# Side chain by side chain: an antibody Fv against a nucleotidyltransferase domain

The starting design is an antibody Fv that, as modelled, has no well-defined way of sitting on its target, a nucleotidyltransferase domain-containing protein from Thermoproteaceae. All structures and binding effects described here are computed, not measured.

Target sequence: MSYKVPGLEEFPWADYSVEFAILFGSRAGGRLVKGDWDIAVWLSDQDKYADLLTALAKFLNVREELIDLIPLNYRLPCVLIIEIFRHRPVYVRDIERYLDIRFRLQNPCIDFFISRRVLGLGEPPWRL

Starting design: VH: QVQLVQSGAEVKKPGASVKVSCKGSGYSFKHYLMHWVRQAPGQRLEWIGEINPFFGYTRYNQKFKGRVTLTVDISASTAYMELSSLRSEDTAVYYCARDDEQDLKLDIWGQGTLVTVSS VL: DVVMTQSPLSLPVTPGEPASISCRSSQSLLEYYGYDFLNWYLQKPGQSPQLLIYGVSNRASGVPDRFSGSGSGTDFTLKISRVEAEDVGVYYCMQASQDPLTFGQGTKVEIK

Co-folded model of the target and the binder:
């Protein structure tokens, strides 16, 4: 049974330049454990990170150090990209933009793993 | 104001190492990728590598693999590039450059650090 | 490595006239991300490079309208609609679509 986080869809993501947000990790898996809130966001303004973290901590009523707020970008390791996008977003500003970004991030990682299985090669070092 | 300030010029002998620093100010240092690029006299710009201060992982131009190490000190908002086993062809101006990673645009550059390798 | 080839390498210009710089990549910049990460930089004499255009056609903050970028895949162009005296320097294209990031040879723009 999936655990839903009440109200995260109601957080004012757009006020912080967030294009989409994904809850991942243990809390996304339906486990009510004491641990980090793992939240991945696409921020169109990276300077909003600290304000977003503070606002999320207030909204969730937790200390900031309990939130692992991951800014998404094109240079993240494939293992992290694949894990994050196994989860549905809790917020999407524009569905077409979300799908474009997701495609650009996932497809090289998926293509790399397919090529490895076909060719018997390891993960390229520059991707990790 | 967003600014990258690099350490001063260095003169080194072949076989030595050099460590160039790059201090960022006026922005959230941890949340922007830092690139290193060099320019030998009369030559094109050449990418050395990048470091993600948030995660600490690095990517290197394979040309420099084994000779370059990129590090950061988050508390000092400072990035470092160390190049070992220096040769005369490593004489160049070395730049740090910030990138927001979503546009891959190297939008703010340091003033450059001249490293001269001569016997 | 993706090789970036600029033409011309030297471009003497008369102020007020247009200028155009070509940049070609040895392979399509769309192949890895499905997006052209192609940037243009100006290095004025004695200065660090400064960003002009990113993602083919987007002007960086503070860059005048007379600069425009276009192209896709392997062929890219920077245009200056009316060259001004402060536009002199060496122009570089750079690709960030594949590692290692690579720059063109540079195009030196100077006043006739």

Binder residues carry H: for the heavy chain or L: for the light chain, and residues without a prefix belong to the target. Numbering runs sequentially along each chain. Each design is built on, and compared with, the best so far, called the baseline.

## 1. L:Y32Q

Is L:Y32Q likely to improve, impair or maintain binding?

Result: It likely impairs binding, so the start remains the baseline.

This CDR-L1 substitution trades an aromatic ring for a flexible amide. Neither version settles reliably on the target, so contacts cannot explain the difference.

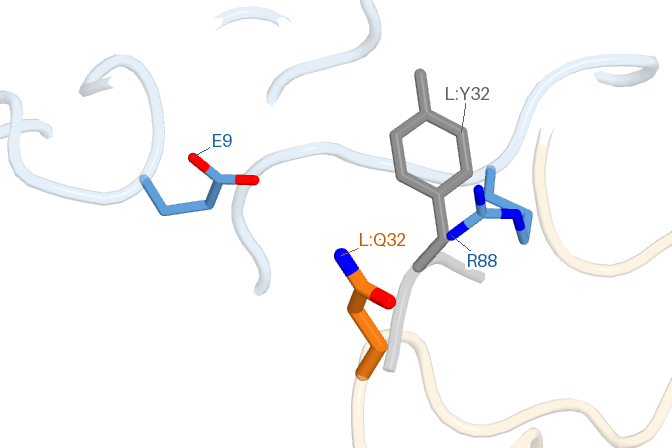
L:Y32Q, with the old binder laid onto the new pose, the old side chain in gray, the new in orange, and target residues Glu9 and Arg88 in blue. The close-ups each come from a single predicted structure, whose polar contacts are dashed; the discussion ignores those that don't recur across predictions.

## 2. H:Q102N

With H:Q102N in the binder, would the complex be more or less stable?

Result: More stable, by prediction, and this becomes the baseline.

The CDR-H3 side chain keeps its amide but loses a methylene. The Fv now takes a definite position, with H:Asn102 grazing Gln46, Leu72, Asn73 and Tyr74. Such light contact suggests that the shorter residue may simply be easier to accommodate.

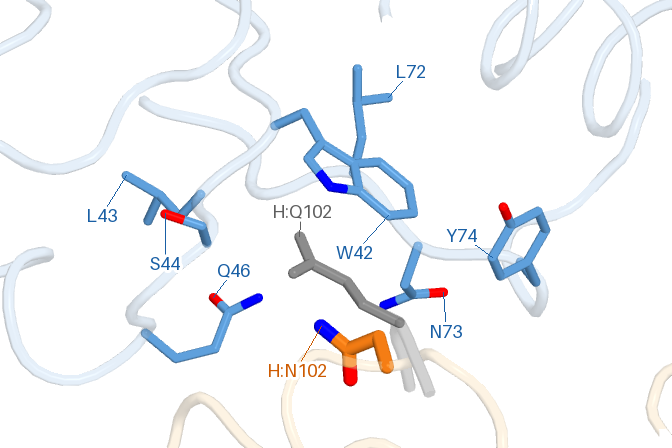
H:Q102N with the target's Gln46, Leu72, Asn73 and Tyr74.

## 3. H:F54W and L:Y35Q

A quick check on H:F54W with L:Y35Q: gain, loss or wash?

Result: A predicted loss, and the baseline stands.

In the baseline, H:Phe54 of CDR-H2 rests against Tyr49 and Pro71, while L:Tyr35 of CDR-L1 lies against Arg104. The variant has no reliable placement. Tryptophan may be too bulky, or glutamine may lack the flat face that suits arginine.

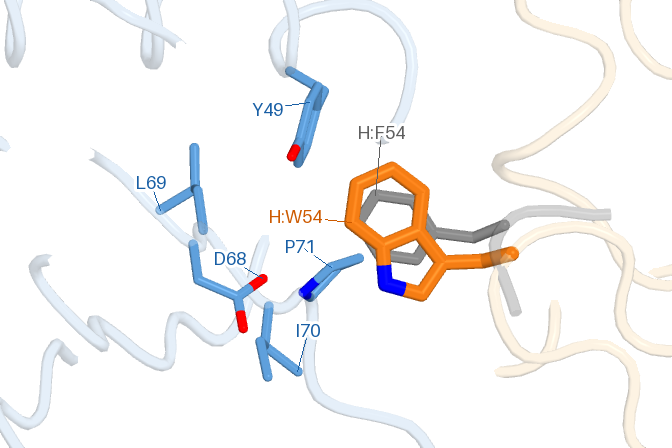
H:F54W with the target's Tyr49, Ile70 and Pro71.

## 4. H:F55H and H:E101G

True or false: would H:F55H with H:E101G cost the binder some binding?

Result: False; predicted binding improves greatly, and both substitutions join the baseline.

In CDR-H2, H:Phe55 packs against Ile70 and Leu76, whereas histidine only brushes Leu76. In CDR-H3, H:Glu101 hardly reaches Gln46, but glycine forms a backbone-to-backbone hydrogen bond with Tyr74. Its flexibility plausibly lets the two loops meet, although this design cannot separate the substitutions' effects.

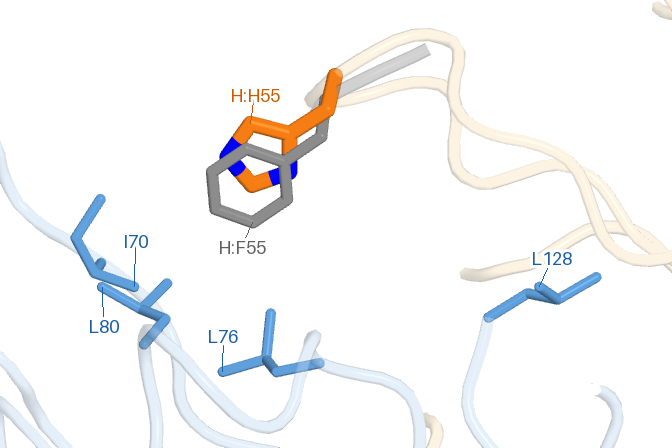
H:F55H with the target's Ile70, Leu76 and Leu80.

## 5. H:G101A and L:F37Y

What do H:G101A and L:F37Y do to affinity?

Result: They sharply reduce predicted affinity, and neither is kept.

Both positions meet Tyr74 in the baseline, H:Gly101 through its backbone and L:Phe37 of CDR-L1 through its ring. With just a methyl and a hydroxyl added, the Fv no longer docks convincingly. Space around Tyr74 may be tight, or CDR-H3 may need a shape that favors glycine.

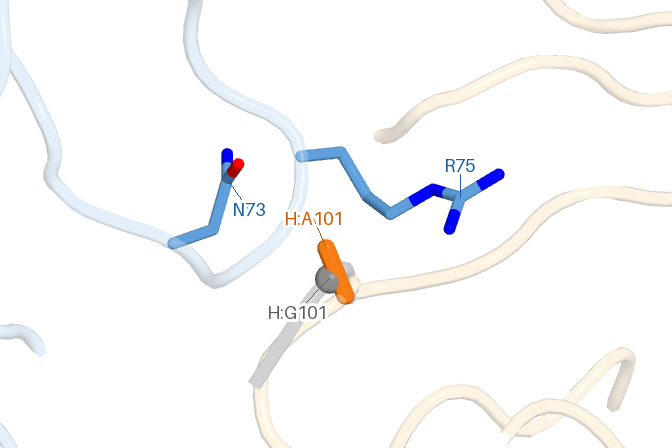
H:G101A with the target's Asn73 and Arg75.

## 6. H:N52D and L:L101D

Which should bind more strongly, the baseline or a variant with H:N52D and L:L101D?

Result: The variant is predicted to be stronger and becomes the baseline.

Neither original residue holds a steady contact. Now H:Asp52 in CDR-H2 hydrogen-bonds to Asn73, and L:Asp101 in CDR-L3 takes over from L:Asp99 as a salt-bridge partner for Arg75. H:His55 also settles against Pro71 and Leu76, bonding to the Pro71 backbone. Short carboxylates seem to suit this target loop, which offers an amide donor and a positive charge.

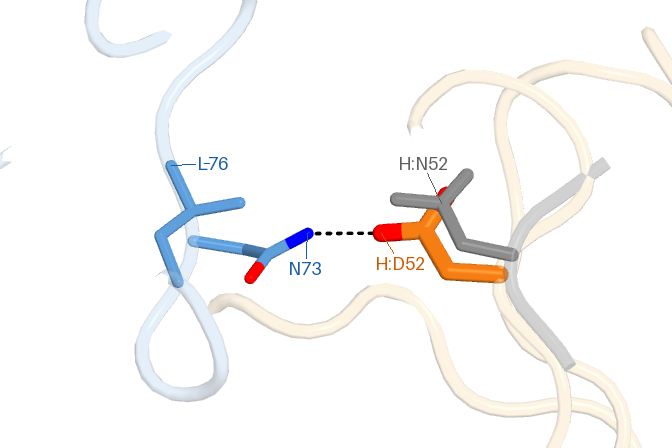
H:N52D with the target's Asn73 and Leu76.

## 7. H:F54E and L:Y33F

Should H:F54E with L:Y33F improve, impair or maintain binding?

Result: The pair is expected to impair it severely and is set aside.

Glutamate gives up the packing of H:Phe54 against Tyr49 and Pro71. In CDR-L1, L:Phe33 still lies against Tyr74, Arg104 and Pro108, but without the hydroxyl it loses the hydrogen bonds to Arg75 and the Tyr74 backbone. H:Asp52 and H:His55 lose their hydrogen bonds too. Either substitution could be responsible for the drop.

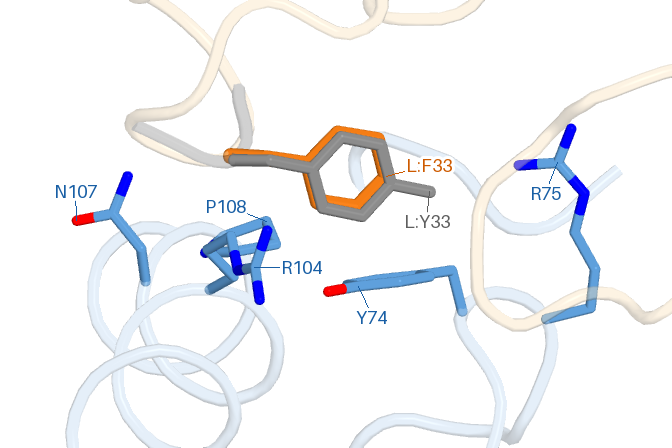
L:Y33F with the target's Tyr74, Arg75, Arg104 and Pro108.

## 8. H:H55F and H:N102D

Would H:H55F with H:N102D make the complex more or less stable?

Result: Far less stable, as modelled, so the baseline holds.

Phenylalanine cannot make histidine's hydrogen bond to Pro71 and shifts to Leu80. In the baseline, H:Asn102 packs against Trp42 and bonds to Gln46 and the Leu43 backbone. Aspartate trades those bonds for one to Trp42 and a salt bridge with Arg97. Meanwhile, H:Asp52 loses its bond to Asn73 and H:Tyr57 its packing on Leu76 and Pro77. The new salt bridge apparently cannot offset the wider disruption.

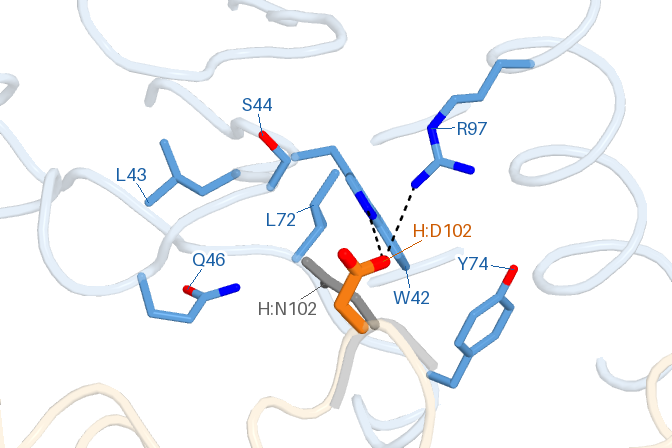
H:N102D with the target's Trp42, Leu43, Gln46 and Arg97.

## 9. H:S28K and H:L33D

Are H:S28K and H:L33D together a gain, a loss or a wash?

Result: A large predicted loss, and neither carries forward.

Both sit in CDR-H1. H:Lys28 keeps serine's contacts with Asp47, but H:Asp33 abandons leucine's packing against Arg75 and merely skims Asn73. Hydrogen bonds to Asn73, Tyr74 and Asn107 disappear elsewhere. The aspartate is the likelier cause, perhaps because it adds negative charge near H:Glu50 and H:Asp52, but it is not tested alone.

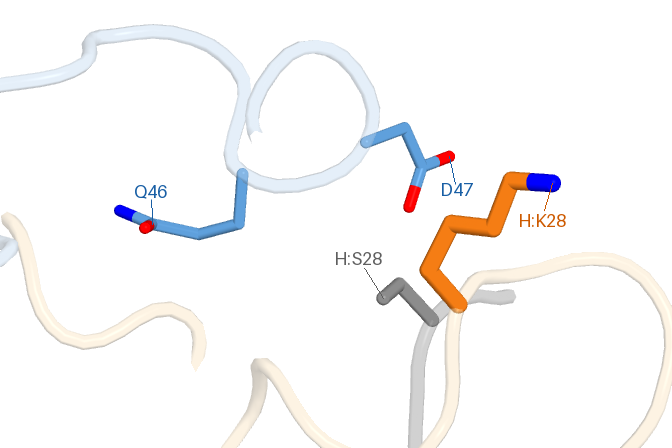
H:S28K with the target's Gln46 and Asp47.

## 10. H:Y57I and L:G34A

Is it true that H:Y57I with L:G34A would cost some binding?

Result: No; predicted binding is about the same, and the baseline is unchanged.

In CDR-H2, isoleucine only grazes Leu76 and Pro77, where tyrosine packs. In CDR-L1, alanine turns a faint touch on Phe103 into packing, while L:Tyr33 loses its packing on Arg104. These small changes may cancel out.

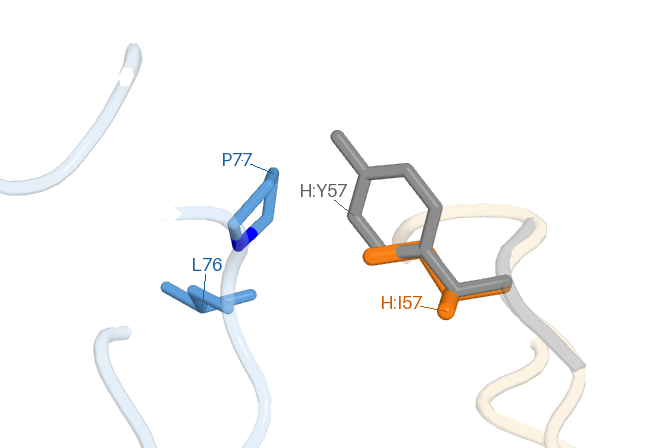
H:Y57I with the target's Leu76 and Pro77.

## 11. H:L33K

A basic question: what does H:L33K do to affinity?

Result: It leaves computed affinity roughly where it is, and leucine stays.

Lysine replaces packing against Arg75 with a nearby like charge. H:Gly101 loses its bond to Tyr74, H:Glu50 stops packing on Arg75, and H:Asn102 switches a hydrogen bond from Gln46 to Trp42. These mostly unfavorable changes do not explain the even outcome.

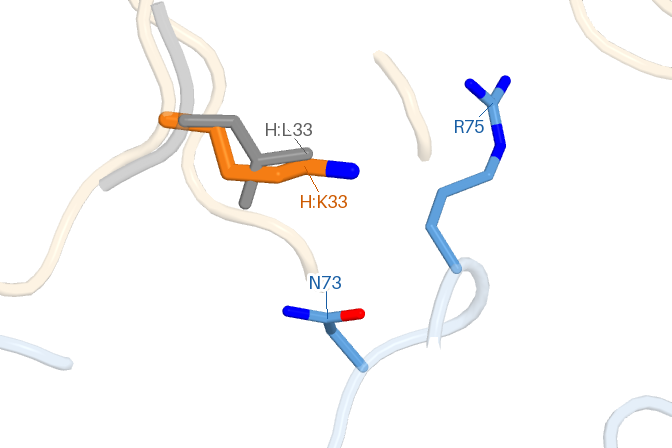
H:L33K with the target's Asn73 and Arg75.

## 12. H:D52T

How does H:D52T rank against the baseline?

Result: The baseline is predicted to bind more strongly and stays.

Threonine loses the hydrogen bond to Asn73 and only brushes Arg75. H:His55 also lets go of Pro71, and H:Tyr57 stops packing on Leu76. Because this substitution comes alone, it suggests that H:Asp52 helps seat the surrounding CDR-H2 loop.

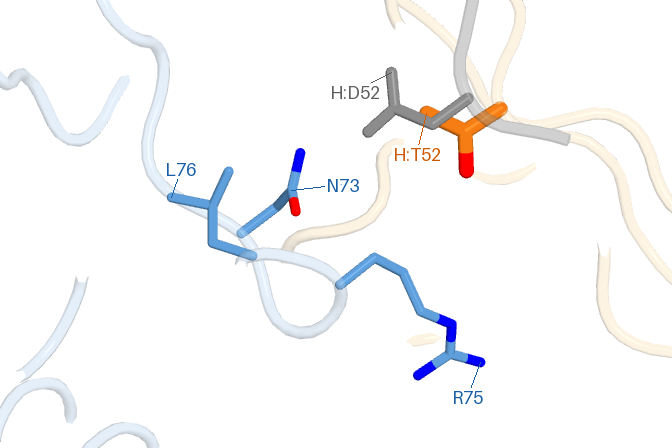
H:D52T with the target's Asn73, Arg75 and Leu76.

## 13. H:D52N and L:Y33T

Will H:D52N with L:Y33T improve, impair or maintain binding?

Result: Predicted binding is heavily impaired, and both are dropped.

Asparagine stays near Asn73 without bonding to it. Threonine loses the hydrogen bonds of L:Tyr33 and scarcely reaches Arg104 and Pro108. H:His55 again releases Pro71, and H:Tyr32 loses its bond to Asp47. Both substitutions probably contribute.

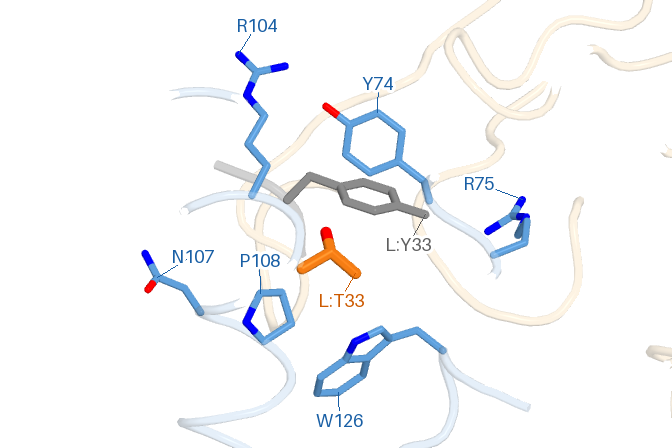
L:Y33T with the target's Tyr74, Arg75, Arg104 and Pro108.

## 14. H:L33W and H:Y57W

If H:L33W and H:Y57W go in, is the complex more or less stable?

Result: Much less stable, by prediction, so the baseline remains.

The tryptophans keep the old partners, Arg75 for H:Trp33 and Leu76 and Pro77 for H:Trp57. Their neighbors fare worse: H:Glu50 stops packing on Arg75, and H:Asp52 and H:His55 lose their hydrogen bonds. The added bulk may push CDR-H2 out of position.

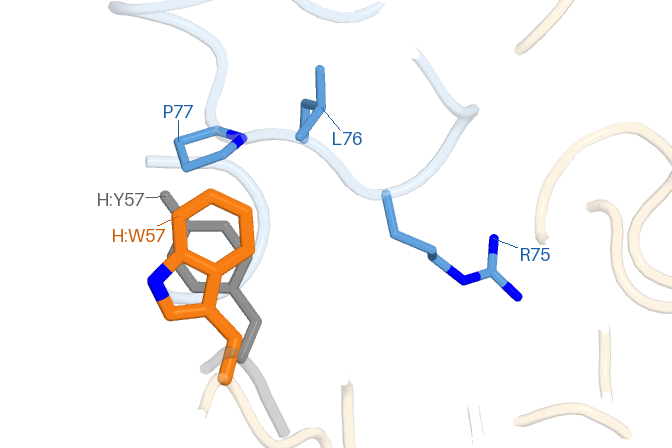
H:Y57W with the target's Arg75, Leu76 and Pro77.

## 15. H:S28H and L:Y33E

H:S28H with L:Y33E: gain, loss or wash?

Result: A large computed loss, and neither is adopted.

H:His28 keeps serine's contacts with Asp47 and adds a hydrogen bond. Glutamate, however, forfeits the whole L:Tyr33 network and rests against Asn107 instead. L:Glu31 and L:Tyr32 lose their backbone bonds to Asn107, and L:Tyr32 comes off Pro108. Losing the tyrosine probably outweighs anything histidine adds.

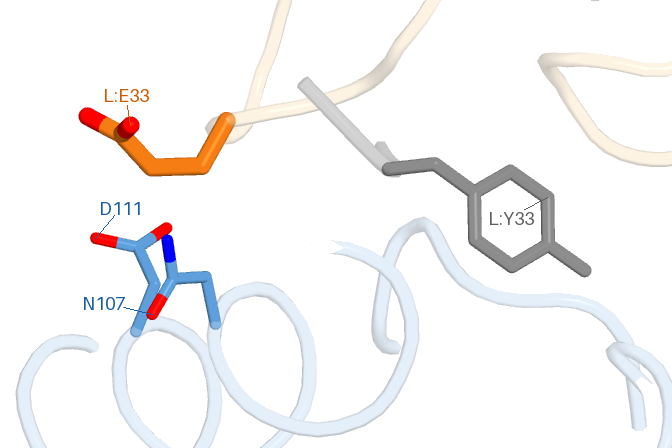
L:Y33E with the target's Asn107 and Asp111, the old binder laid onto the new pose.

## What this target wants

The best is design 6, which ranks far above the start and has a confidently predicted interface. It carries H:N52D, H:F55H, H:E101G, H:Q102N and L:L101D.

Final design: VH: QVQLVQSGAEVKKPGASVKVSCKGSGYSFKHYLMHWVRQAPGQRLEWIGEIDPFHGYTRYNQKFKGRVTLTVDISASTAYMELSSLRSEDTAVYYCARDDGNDLKLDIWGQGTLVTVSS VL: DVVMTQSPLSLPVTPGEPASISCRSSQSLLEYYGYDFLNWYLQKPGQSPQLLIYGVSNRASGVPDRFSGSGSGTDFTLKISRVEAEDVGVYYCMQASQDPDTFGQGTKVEIK

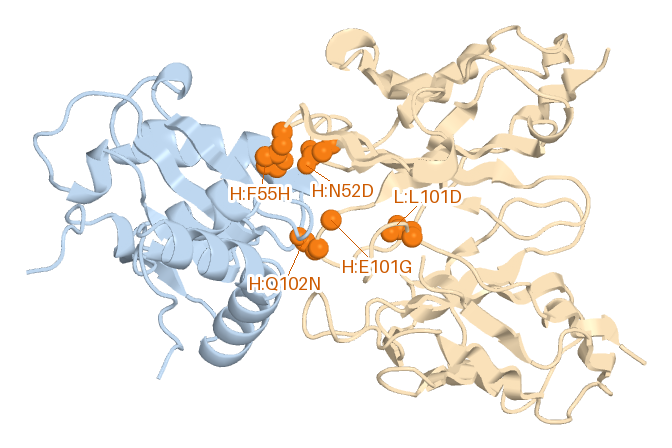
The whole final complex, with the target in pale blue, the binder in pale orange and the side chains that differ from the start as orange spheres.

The predictions favor a binder that surrounds the target loop from Asn73 to Pro77. That means aspartate at H:52 for Asn73, carboxylates at H:50 and L:101 for Arg75, and glycine at H:101 beside the Tyr74 backbone. Tyrosine at L:33 supplies both a ring and a hydroxyl, and every design replacing it fares far worse, though always with a second substitution.

Around that center, they favor phenylalanine at H:54 against Tyr49 and Pro71, a hydrogen-bonding histidine at H:55, and a short, neutral amide at H:102. Aromatic rings at L:32, L:35 and L:37 cover Pro108, Arg104 and Tyr74, respectively. There is some latitude for lysine at H:33, or for isoleucine at H:57 paired with alanine at L:34.

Judging from paired substitutions, the predictions discourage tryptophan at H:33, H:54 or H:57, extra bulk around Tyr74, and acids at H:33, H:54, H:102 or L:33. Above all, they favor keeping CDR-H2 bonded to Asn73 and Pro71, since every design that breaks those bonds ranks lower.